# Refining a Nanobody Against a Bleomycin Resistance Protein: A Worked Example

The target is a bleomycin resistance protein from the bacterial phylum Chloroflexota, and the binder is a nanobody, a single antibody domain. Every structure and every effect on binding described here was computed, not measured. Whether any of these designs binds in reality is unknown.

Target sequence: MTDTRYLAARPNLPVSDVARSVEFYRRVLGFDVRVDAPEFGLAVVGKEDAEIALLRTDSPPPGGCYLTVEGVDTLHARCVEAGATIAVALQTQPWGMRDFVLEDPDGHRIALGEQVSRAA

Starting design: EVQLVESGGGLVQPGGSLRLSCAASGVTFSNYLMGWFRQAPGKGREFVATHFTLFGIRRTNYADSVKGRFTISRDNAGNSVYLQMNSLRAEDTAVYYCLFRPLTVGRDPDNYDYWGQGTQVTVSS

The two are predicted to dock like this:
């Protein structure tokens, strides 16, 4: 018998220009394009089990998500090399997560973090 | 197996109306894009109108050339899509194709486009 297990989330991010956002996530985070329909106001980008749906929206409100990764220092270096805006600097938090925050072209805050200590 | 059958094309005078239907069979996808494309003689296939459903989000989109004149809709079961074409013009003359694209996600997405064989719309005086 199987109890309910919550395995993943796939956030929907409203964006003003789907093609521009696809290019950002491809270049900055190395995401693949899984659904390519920007002319119809839709794309899905992702890597491994991480996915983001990009939905064209006029005047999209700011939002974001937290992506848990392994290799956050390498990822941070990639993002800096790609010229991404780092909204919160890479640091190890008192609760054991090492994370930083990007800002995407619509002002969404995308946090990327790795558990590096169980400090407790 | 997805199969699409268009119907409702024909000959109509400028200013007239037609309603196209696209019946899909072999489909139980909850995430999909359906829509209409058209191809005039000697031209590429161009977008007309689409509807998609992705994880409960539903959106419609229209080409600028048809906004206010054409309306895409679907039946409650989602197995058919319709295109109501009003105020038809000579430049709307084309073969109209129905598209169905399942929207699959995850590590191995398969977003294969299924096309109907087309239905001719001719607008002429």
């Amino acid at each position: 018998m199987t109890d309910t297990r919550y395995l993943a989330a796939r956030p929907n991010l409203p964006v003003s220009d789907v093609a521009r956002s696809v290019e950002f996530y491809r270049r900055v985070l190395g995401f693949d394009v899984r659904v390519d329909a920007p002319e119809f106001g839709l794309a899905v980008v992702g890597k491994e089990d991480a996915e983001i749906a990009l939905l064209r929206t006029d005047s999209p409100p700011p939002g974001g998500c937290y992506l848990t990764v392994e290799g956050v220092d390498t990822l941070h270096a990639r993002c800096v090399e790609a010229g991404a805006t780092i909204a919160v600097a890479l640091q190890t938090q008192p609760w054991g997560m090492r994370d930083f925050v990007l800002e995407d072209p619509d002002g969404h805050r995308i946090a990327l973090g790795e558990q590096v200590s169980r400090a407790a | 197996e997805v199969q699409l059958v268009e119907s409702g094309g024909g000959l109509v005078q400028p200013g007239g109306s037609l309603r196209l239907s696209c019946a899909a069979s072999g489909v139980t996808f909850s995430n999909y894009l359906m829509g209409w494309f058209r191809q005039a003689p000697g031209k590429g296939r161009e977008f007309v109108a689409t509807h998609f459903t992705l994880f409960g989000i539903r959106r419609t989109n229209y080409a600028d050339s048809v906004k206010g004149r054409f309306t895409i809709s679907r039946d409650n079961a989602g197995n058919s899509v319709y295109l109501q074409m009003n105020s038809l013009r000579a430049e709307d003359t084309a073969v109209y194709y129905c598209l169905f694209r399942p929207l699959t996600v995850g590590r191995d997405p398969d977003n294969y486009d299924y096309w109907g064989q087309g239905t001719q719309v001719t607008v002429s005086s």

Residues are numbered sequentially along each chain, not by an antibody scheme.

In the starting model, the nanobody gathered around F40, a helix residue of the target. Binder residues L33 (CDR1), F37 and F47 (framework) and T50 (CDR2) all packed against it, and framework N61 hydrogen-bonded to its backbone. CDR2 also reached the strands, where F52 touched target L42 and L55, I57 touched L55, and F55 lay against R10 in a loop. CDR3 covered the rest. Its L103 packed on L42 and V105 on V44 and E51, while G106, R107, P109 and N111 dealt with the polar stretch formed by R34, E48, D49 and E51.

Each step below changed one or two binder residues in the best design so far. A variant was carried forward only if it ranked higher.

## Step 1: T to V at position 50, P to F at position 109

These two substitutions, one in CDR2 and one in CDR3, were predicted to be harmful together, and the starting design was kept. T50 had packed on target F40 and P109 on target R34. With V and F in their places, the model no longer settled on a dependable arrangement of the two proteins, so no new contacts can be read. The much larger F side chain may have been hard to fit beside R34, but the pair was not separated.

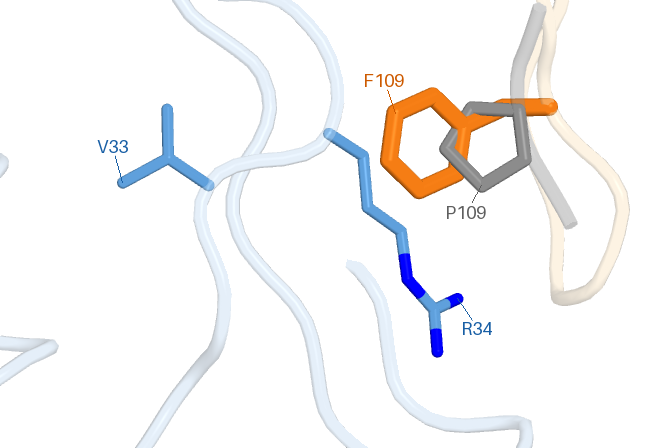
P to F at position 109 near target residues V33 and R34, with the old side chain in gray, the new one in orange and the target in blue. The close-ups each come from a single predicted structure, whose polar contacts are dashed; the text follows the consensus of the predictions, so the two can differ.

## Step 2: L to F at position 103, G to S at position 106

Both changes fell in CDR3, and predicted binding was weaker, so the starting design remained the best so far. L103 had packed on target L42, and the backbone of G106 had hydrogen-bonded to target R34 and E51. The variant's pose was too uncertain to show what replaced these contacts. Both new side chains are larger than the old ones, so crowding is a reasonable inference, though either substitution could be responsible.

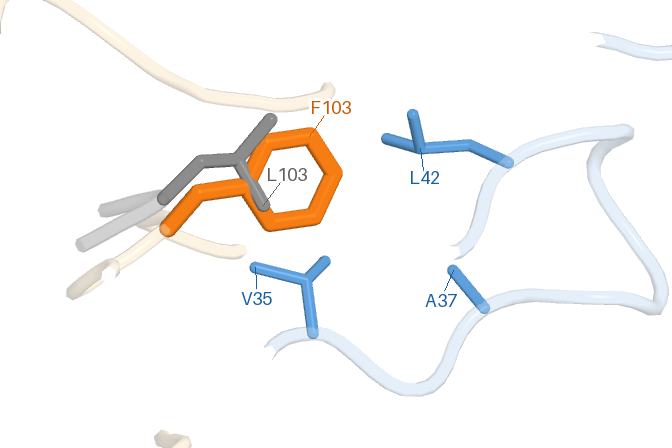
L to F at position 103, shown with target residues V35, A37 and L42.

## Step 3: N to K at position 111

This single CDR3 substitution ranked lower than the best design so far and was dropped. The side chain of N111 had formed a hydrogen bond to the backbone of target R34. K is longer and positively charged, and R34 is positive too, so repulsion may have contributed. The model could not place the variant reliably, which leaves that reason as an inference.

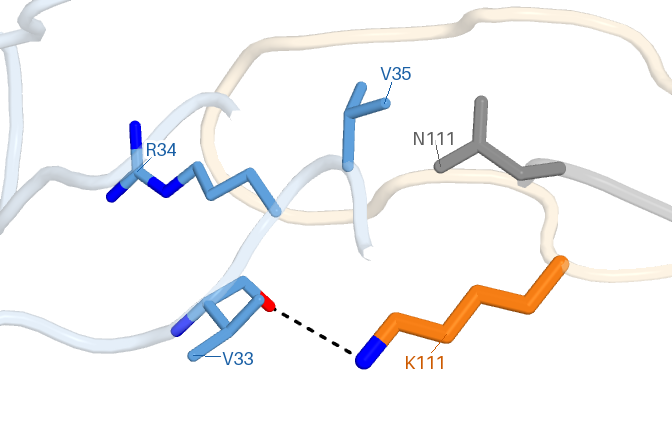
N to K at position 111, shown with target residues V33, R34 and V35.

## Step 4: R to K at position 107

The predicted effect of this CDR3 substitution was negative, and the starting design stood. R107 had packed on target E48 and formed a salt bridge with D49, both acidic loop residues. K carries the same positive charge, yet the modelled complex lost its well-defined pose. Charge alone therefore seems not to be enough here; the broader, flatter end of R may suit this acidic pair better.

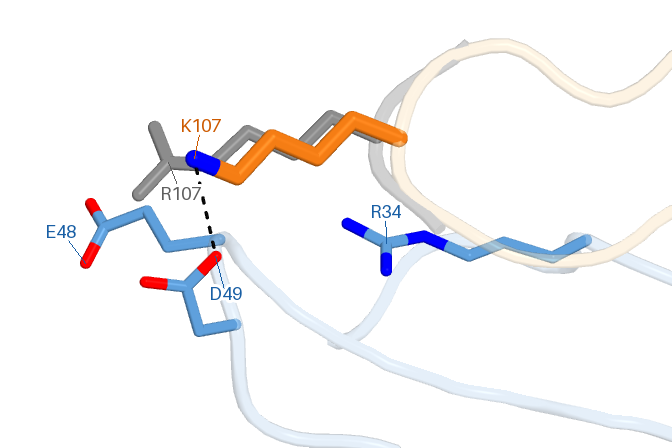
R to K at position 107, shown with target residues R34, E48 and D49.

## Step 5: G to N at position 106

With this substitution alone, predicted affinity was lower, and the design was not carried forward. G106 had met target R34 and E51 through hydrogen bonds from its own backbone, so its lack of a side chain cost nothing. N adds a side chain at a point where the backbone needs to come close. Crowding is the likely inference, although the variant's uncertain pose shows no contacts to confirm it.

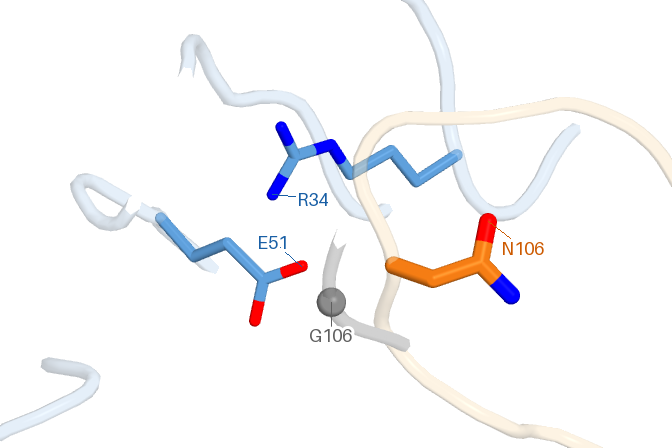
G to N at position 106, with the variant laid onto the earlier design's pose beside target residues R34 and E51.

## Step 6: F to K at position 52, T to M at position 104

This pair, in CDR2 and CDR3, ranked far lower than the best design so far and was set aside. F52 had packed on target L42 and L55, two nonpolar strand residues, while T104 had only grazed R34 and V35. No trustworthy pose emerged for the variant. Putting a charged K where an aromatic ring had covered leucines is a plausible cause, but M104 changed at the same time and its share is unknown.

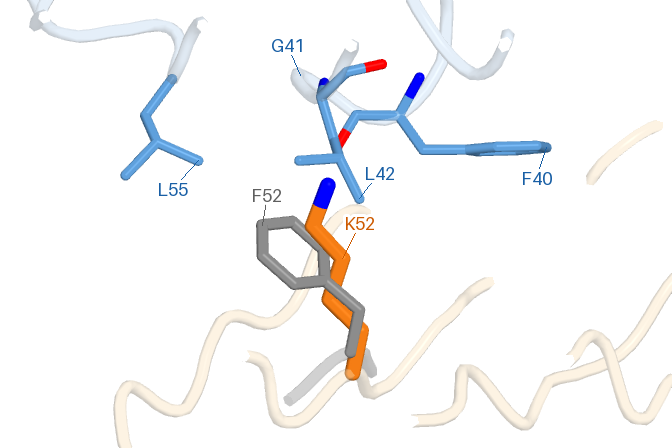
F to K at position 52, with the variant laid onto the earlier design's pose beside target residues F40, G41, L42 and L55.

## Step 7: H to F at position 51, L to F at position 54

Together these CDR2 substitutions were predicted to strengthen binding by a large margin, and the double variant became the best design so far. L54 had made only slight contact with target L42, V44 and A53; F54 packed firmly on L42 and V44. Position 51 had no lasting contact with the target before or after. V105 lost its packing on E51. The larger aromatic surface at 54 probably helped to cover this nonpolar patch, but the contribution of F51 was not isolated.

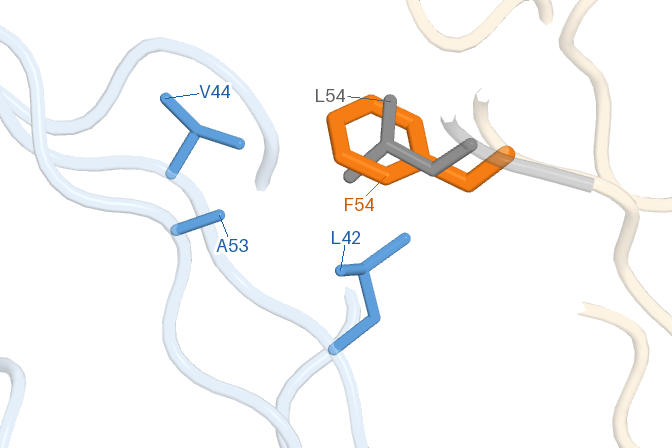
L to F at position 54, shown with target residues L42, V44 and A53.

## Step 8: R to N at position 101, L to P at position 103

These two CDR3 substitutions, made in the design carrying F51 and F54, left predicted binding far weaker, so that design was retained. In it, the side chain of R101 hydrogen-bonded to the backbone of target D36, and L103 packed on V35. The variant had no pose firm enough to interpret. N is much shorter than R and may not reach D36, while P offers less nonpolar surface than L. The result does not say which mattered more.

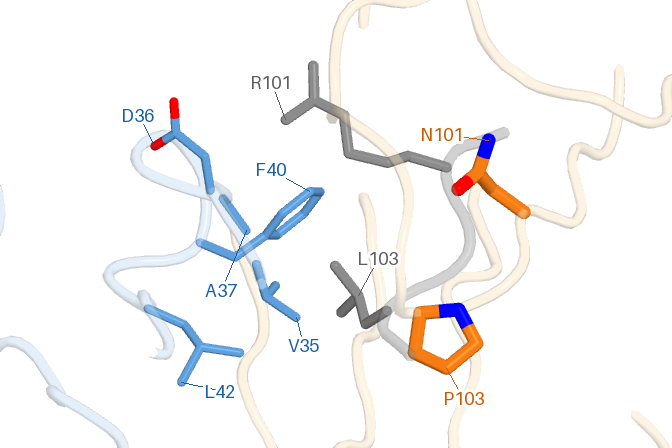
R to N at position 101 and L to P at position 103, shown with target residues V35, D36, A37, F40 and L42.

## Step 9: I to W at position 57, L to E at position 103

Here a CDR2 and a CDR3 residue changed together, and the predicted effect was strongly negative; the best design so far did not change. I57 had packed on target L55, and L103 on V35. Both are nonpolar contacts, and the modelled interface became ill-defined once they were altered. A negatively charged E is poorly suited to packing against V35, which may explain part of the loss. The bulky W57 could also have contributed.

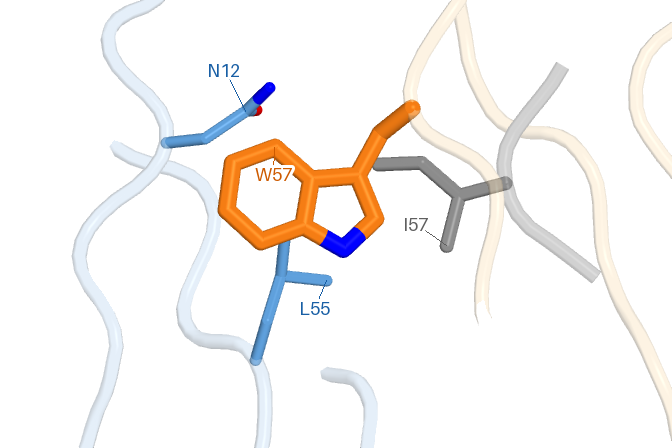
I to W at position 57, shown with target residues N12 and L55.

## Step 10: P to D at position 109

This CDR3 substitution was predicted to be harmful, and it was not kept. P109 had packed on target R34, whereas D109 had no stable contact with the target. The change spread to its neighbors: G106 lost its backbone hydrogen bonds to R34 and E51, and R107 lost its packing on E48. V105 gained contact with V35, evidently too little to compensate. An acidic residue might have been expected to attract R34, but the contacts do not explain why it failed to do so.

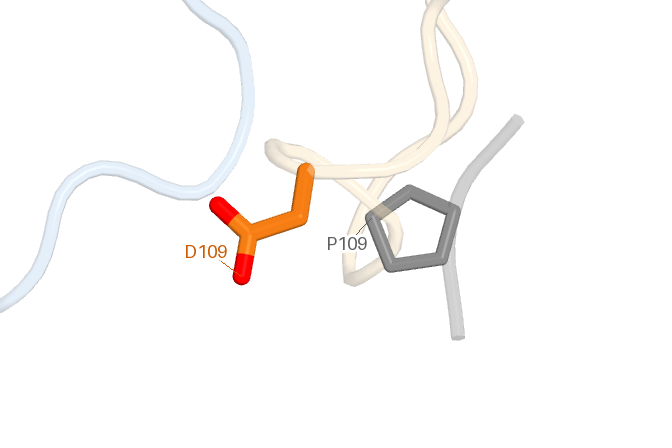
P to D at position 109, with the old binder laid onto the new pose; no target residue lies close enough to be drawn.

## Step 11: R to P at position 101

Changed on its own, this CDR3 residue gave a variant that ranked far lower, and the best design so far was kept. R101 had used its side chain to hydrogen-bond to the backbone of target D36. The side chain of P cannot form such a bond, so losing this anchor is the simplest inference. The variant's pose was not reliable enough to show how the rest of the loop responded.

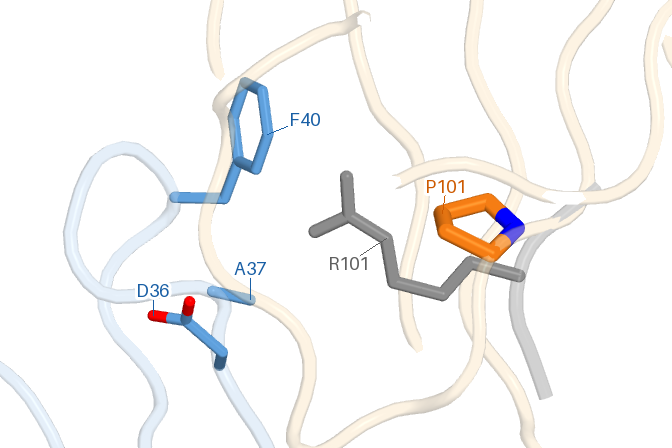
R to P at position 101, with the variant laid onto the earlier design's pose beside target residues D36, A37 and F40.

## Step 12: V to T at position 105, P to A at position 109

Predicted affinity was higher with this CDR3 pair, which was carried forward as the best design so far. V105 had packed on target R10 and V44. T105 kept the contact with V44 and formed a hydrogen bond to R10. A109 only just touched R34, where P109 had packed, and R107 gained packing on D49. A side chain that is part polar and part nonpolar plausibly suits the space between R10 and V44, though the two substitutions were not tested apart.

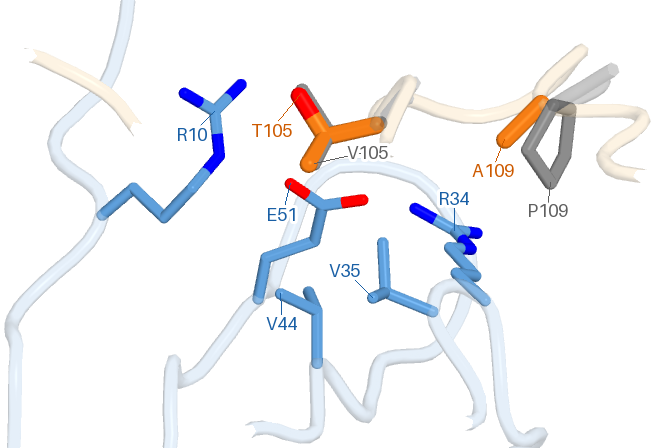
V to T at position 105 and P to A at position 109, shown with target residues R10, R34, V35, V44 and E51.

## Step 13: F to L at position 55

This CDR2 substitution was expected to weaken binding, so the previous design was retained. Both F55 and L55 of the binder made only marginal contact with target R10. The visible difference lay elsewhere, as binder I57 lost its packing on the target's own L55. That loss fits the lower ranking, but the contacts do not show how a change at position 55 brought it about.

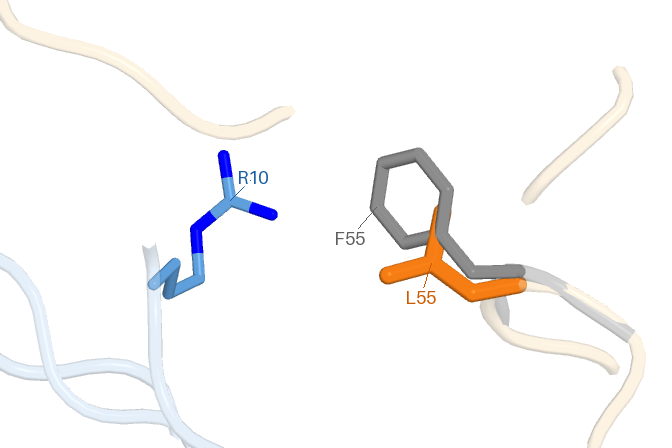
F to L at position 55, shown with target residue R10.

## Step 14: T to G at position 50

Removing this CDR2 side chain was predicted to be helpful, and the variant became the best design so far. T50 had packed on target F40, while G50 hardly met it. In exchange, F47 gained packing on E39, and F52 packed on both F40 and L55. There were costs: I57 let go of L55, and N61 lost hydrogen bonds to the F40 backbone and to R56. The likely inference is that a smaller residue at 50 made room for the neighboring aromatic rings.

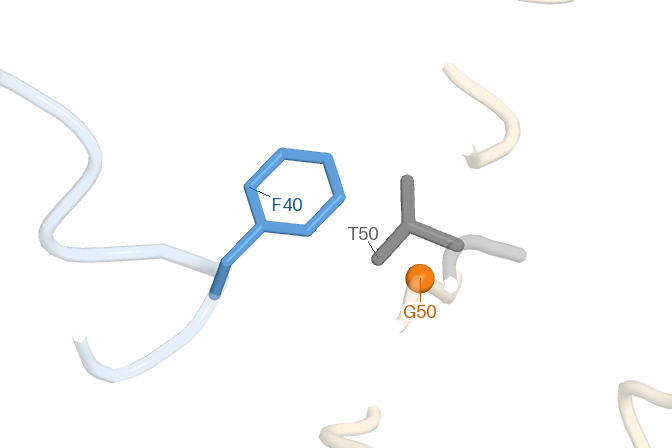
T to G at position 50, shown with target residue F40.

## Step 15: F to L at position 51, F to G at position 54

This CDR2 pair was predicted to be severely harmful, and neither substitution was kept. F54 had packed on target L42 and V44; G54 had no steady contact with the target. Position 51 merely brushed F40 in both versions. F55 moved in to pack on L42 and V44 and formed a backbone hydrogen bond to N12, but F52 lost L55. Losing the aromatic ring at 54 is the most visible change, although L51 may have played a part.

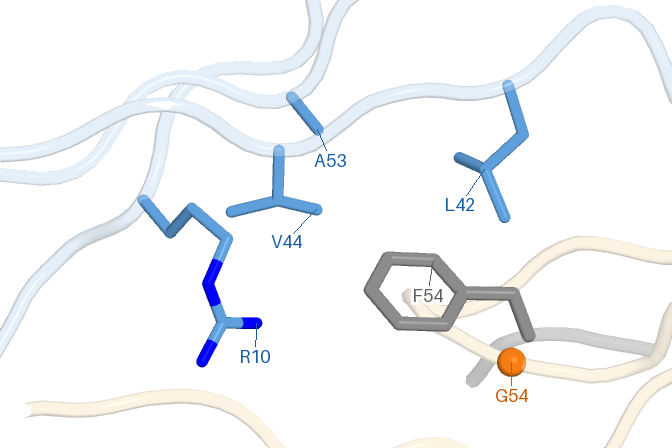
F to G at position 54, shown with target residues R10, L42, V44 and A53.

## Step 16: G to R at position 35, L to F at position 99

With these substitutions in CDR1 and CDR3, the variant ranked far below the best design so far, which stayed in place. G35 had lightly touched target F40, and L99 had packed on it. Both replacements are larger, and R also brings a charge to a largely nonpolar area. Crowding around F40 is a fair inference, but the binding pose was unclear and the two effects cannot be separated.

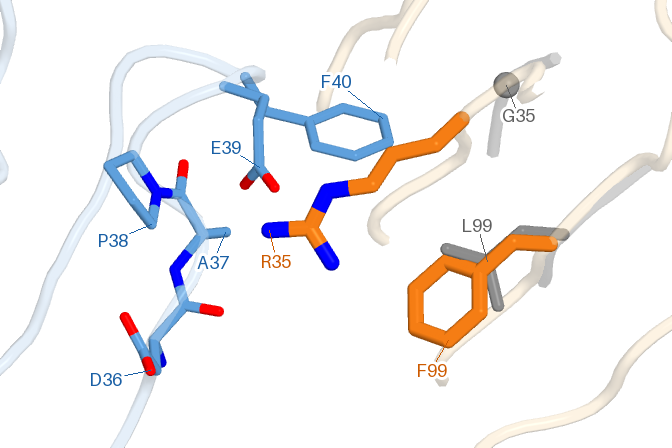
G to R at position 35 and L to F at position 99, with the variant laid onto the earlier design's pose beside target residues D36, A37, P38, E39 and F40.

## Step 17: G to M at position 35

The predicted effect of this lone CDR1 substitution was strongly negative, and the design was rejected. M35 did pack on target F40, which G35 had barely reached. Contacts also appeared between I57 and L55, L103 and V35, and R107 and D49. However, F37 lost F40, F47 lost E39, and F52 lost L55. The added bulk probably displaced these aromatic residues, so a new contact at 35 came at the expense of others.

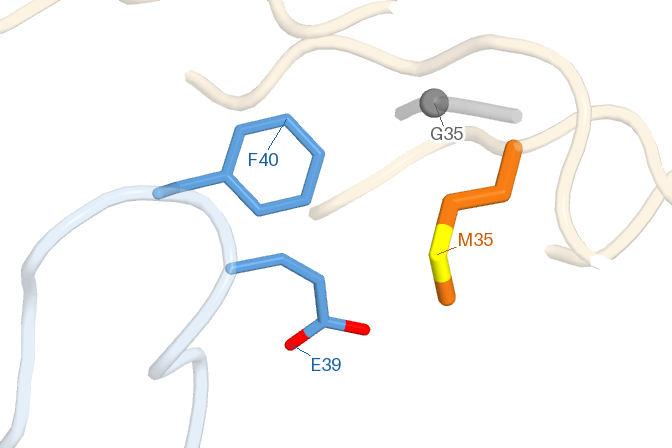
G to M at position 35, shown with target residues E39 and F40.

## The Resulting Design

The best design overall was the one reached at step 14. It carries F51, F54, T105, A109 and G50, and its predicted binding is far stronger than that of the starting design. Its modelled interface is well defined.

Final design: EVQLVESGGGLVQPGGSLRLSCAASGVTFSNYLMGWFRQAPGKGREFVAGFFTFFGIRRTNYADSVKGRFTISRDNAGNSVYLQMNSLRAEDTAVYYCLFRPLTTGRDADNYDYWGQGTQVTVSS

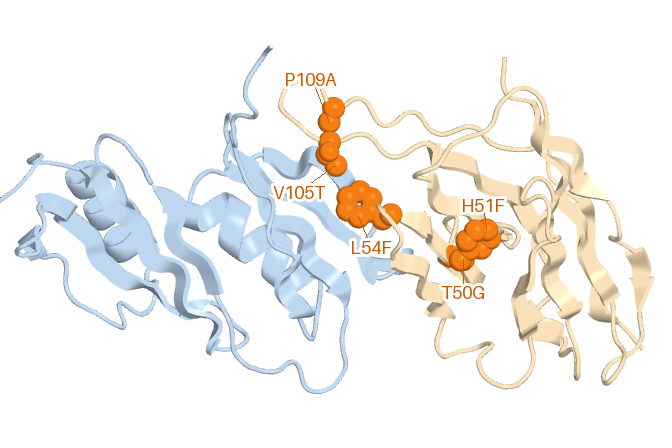
The whole final complex, with the target in pale blue, the binder in pale orange and the side chains that differ from the start as orange spheres.

## What This Target Wants from a Binder

The predictions favor a nonpolar, largely aromatic group around target F40. In the final model, L33, F37, F47, F52 and L99 pack there, with N61 adding a hydrogen bond to the backbone of E39. Small residues beneath this group appear to matter as much: G at 50 ranked higher than T, and M at 35 ranked far lower than G.

On the strands, L42, V44 and L55 call for broad nonpolar side chains. F at 54 packs on the first two, and F at 52 on L42 and L55. Support for F54 comes from paired substitutions, as does the case against K at 52. At 103, F, P and E all appeared in lower-ranking pairs, so keeping L is the cautious choice.

CDR3 needs more specific polar chemistry. R101 holds the backbone of D36, and replacing it with P alone was predicted to be very costly. R107 meets acidic E48 and D49, where K was not an equal substitute. G106 should stay G, since its backbone bonds to R34 and E51, and N111 should stay N to reach the backbone of R34. T at 105 can serve both R10 and V44, and A is tolerated at 109, though these two were tested only together.

The predictions advise against adding bulk at 35 or 106, an acidic residue at 109, or extra positive charge at 111. They also suggest judging a substitution by the whole interface, because a contact gained at one position can cost several elsewhere.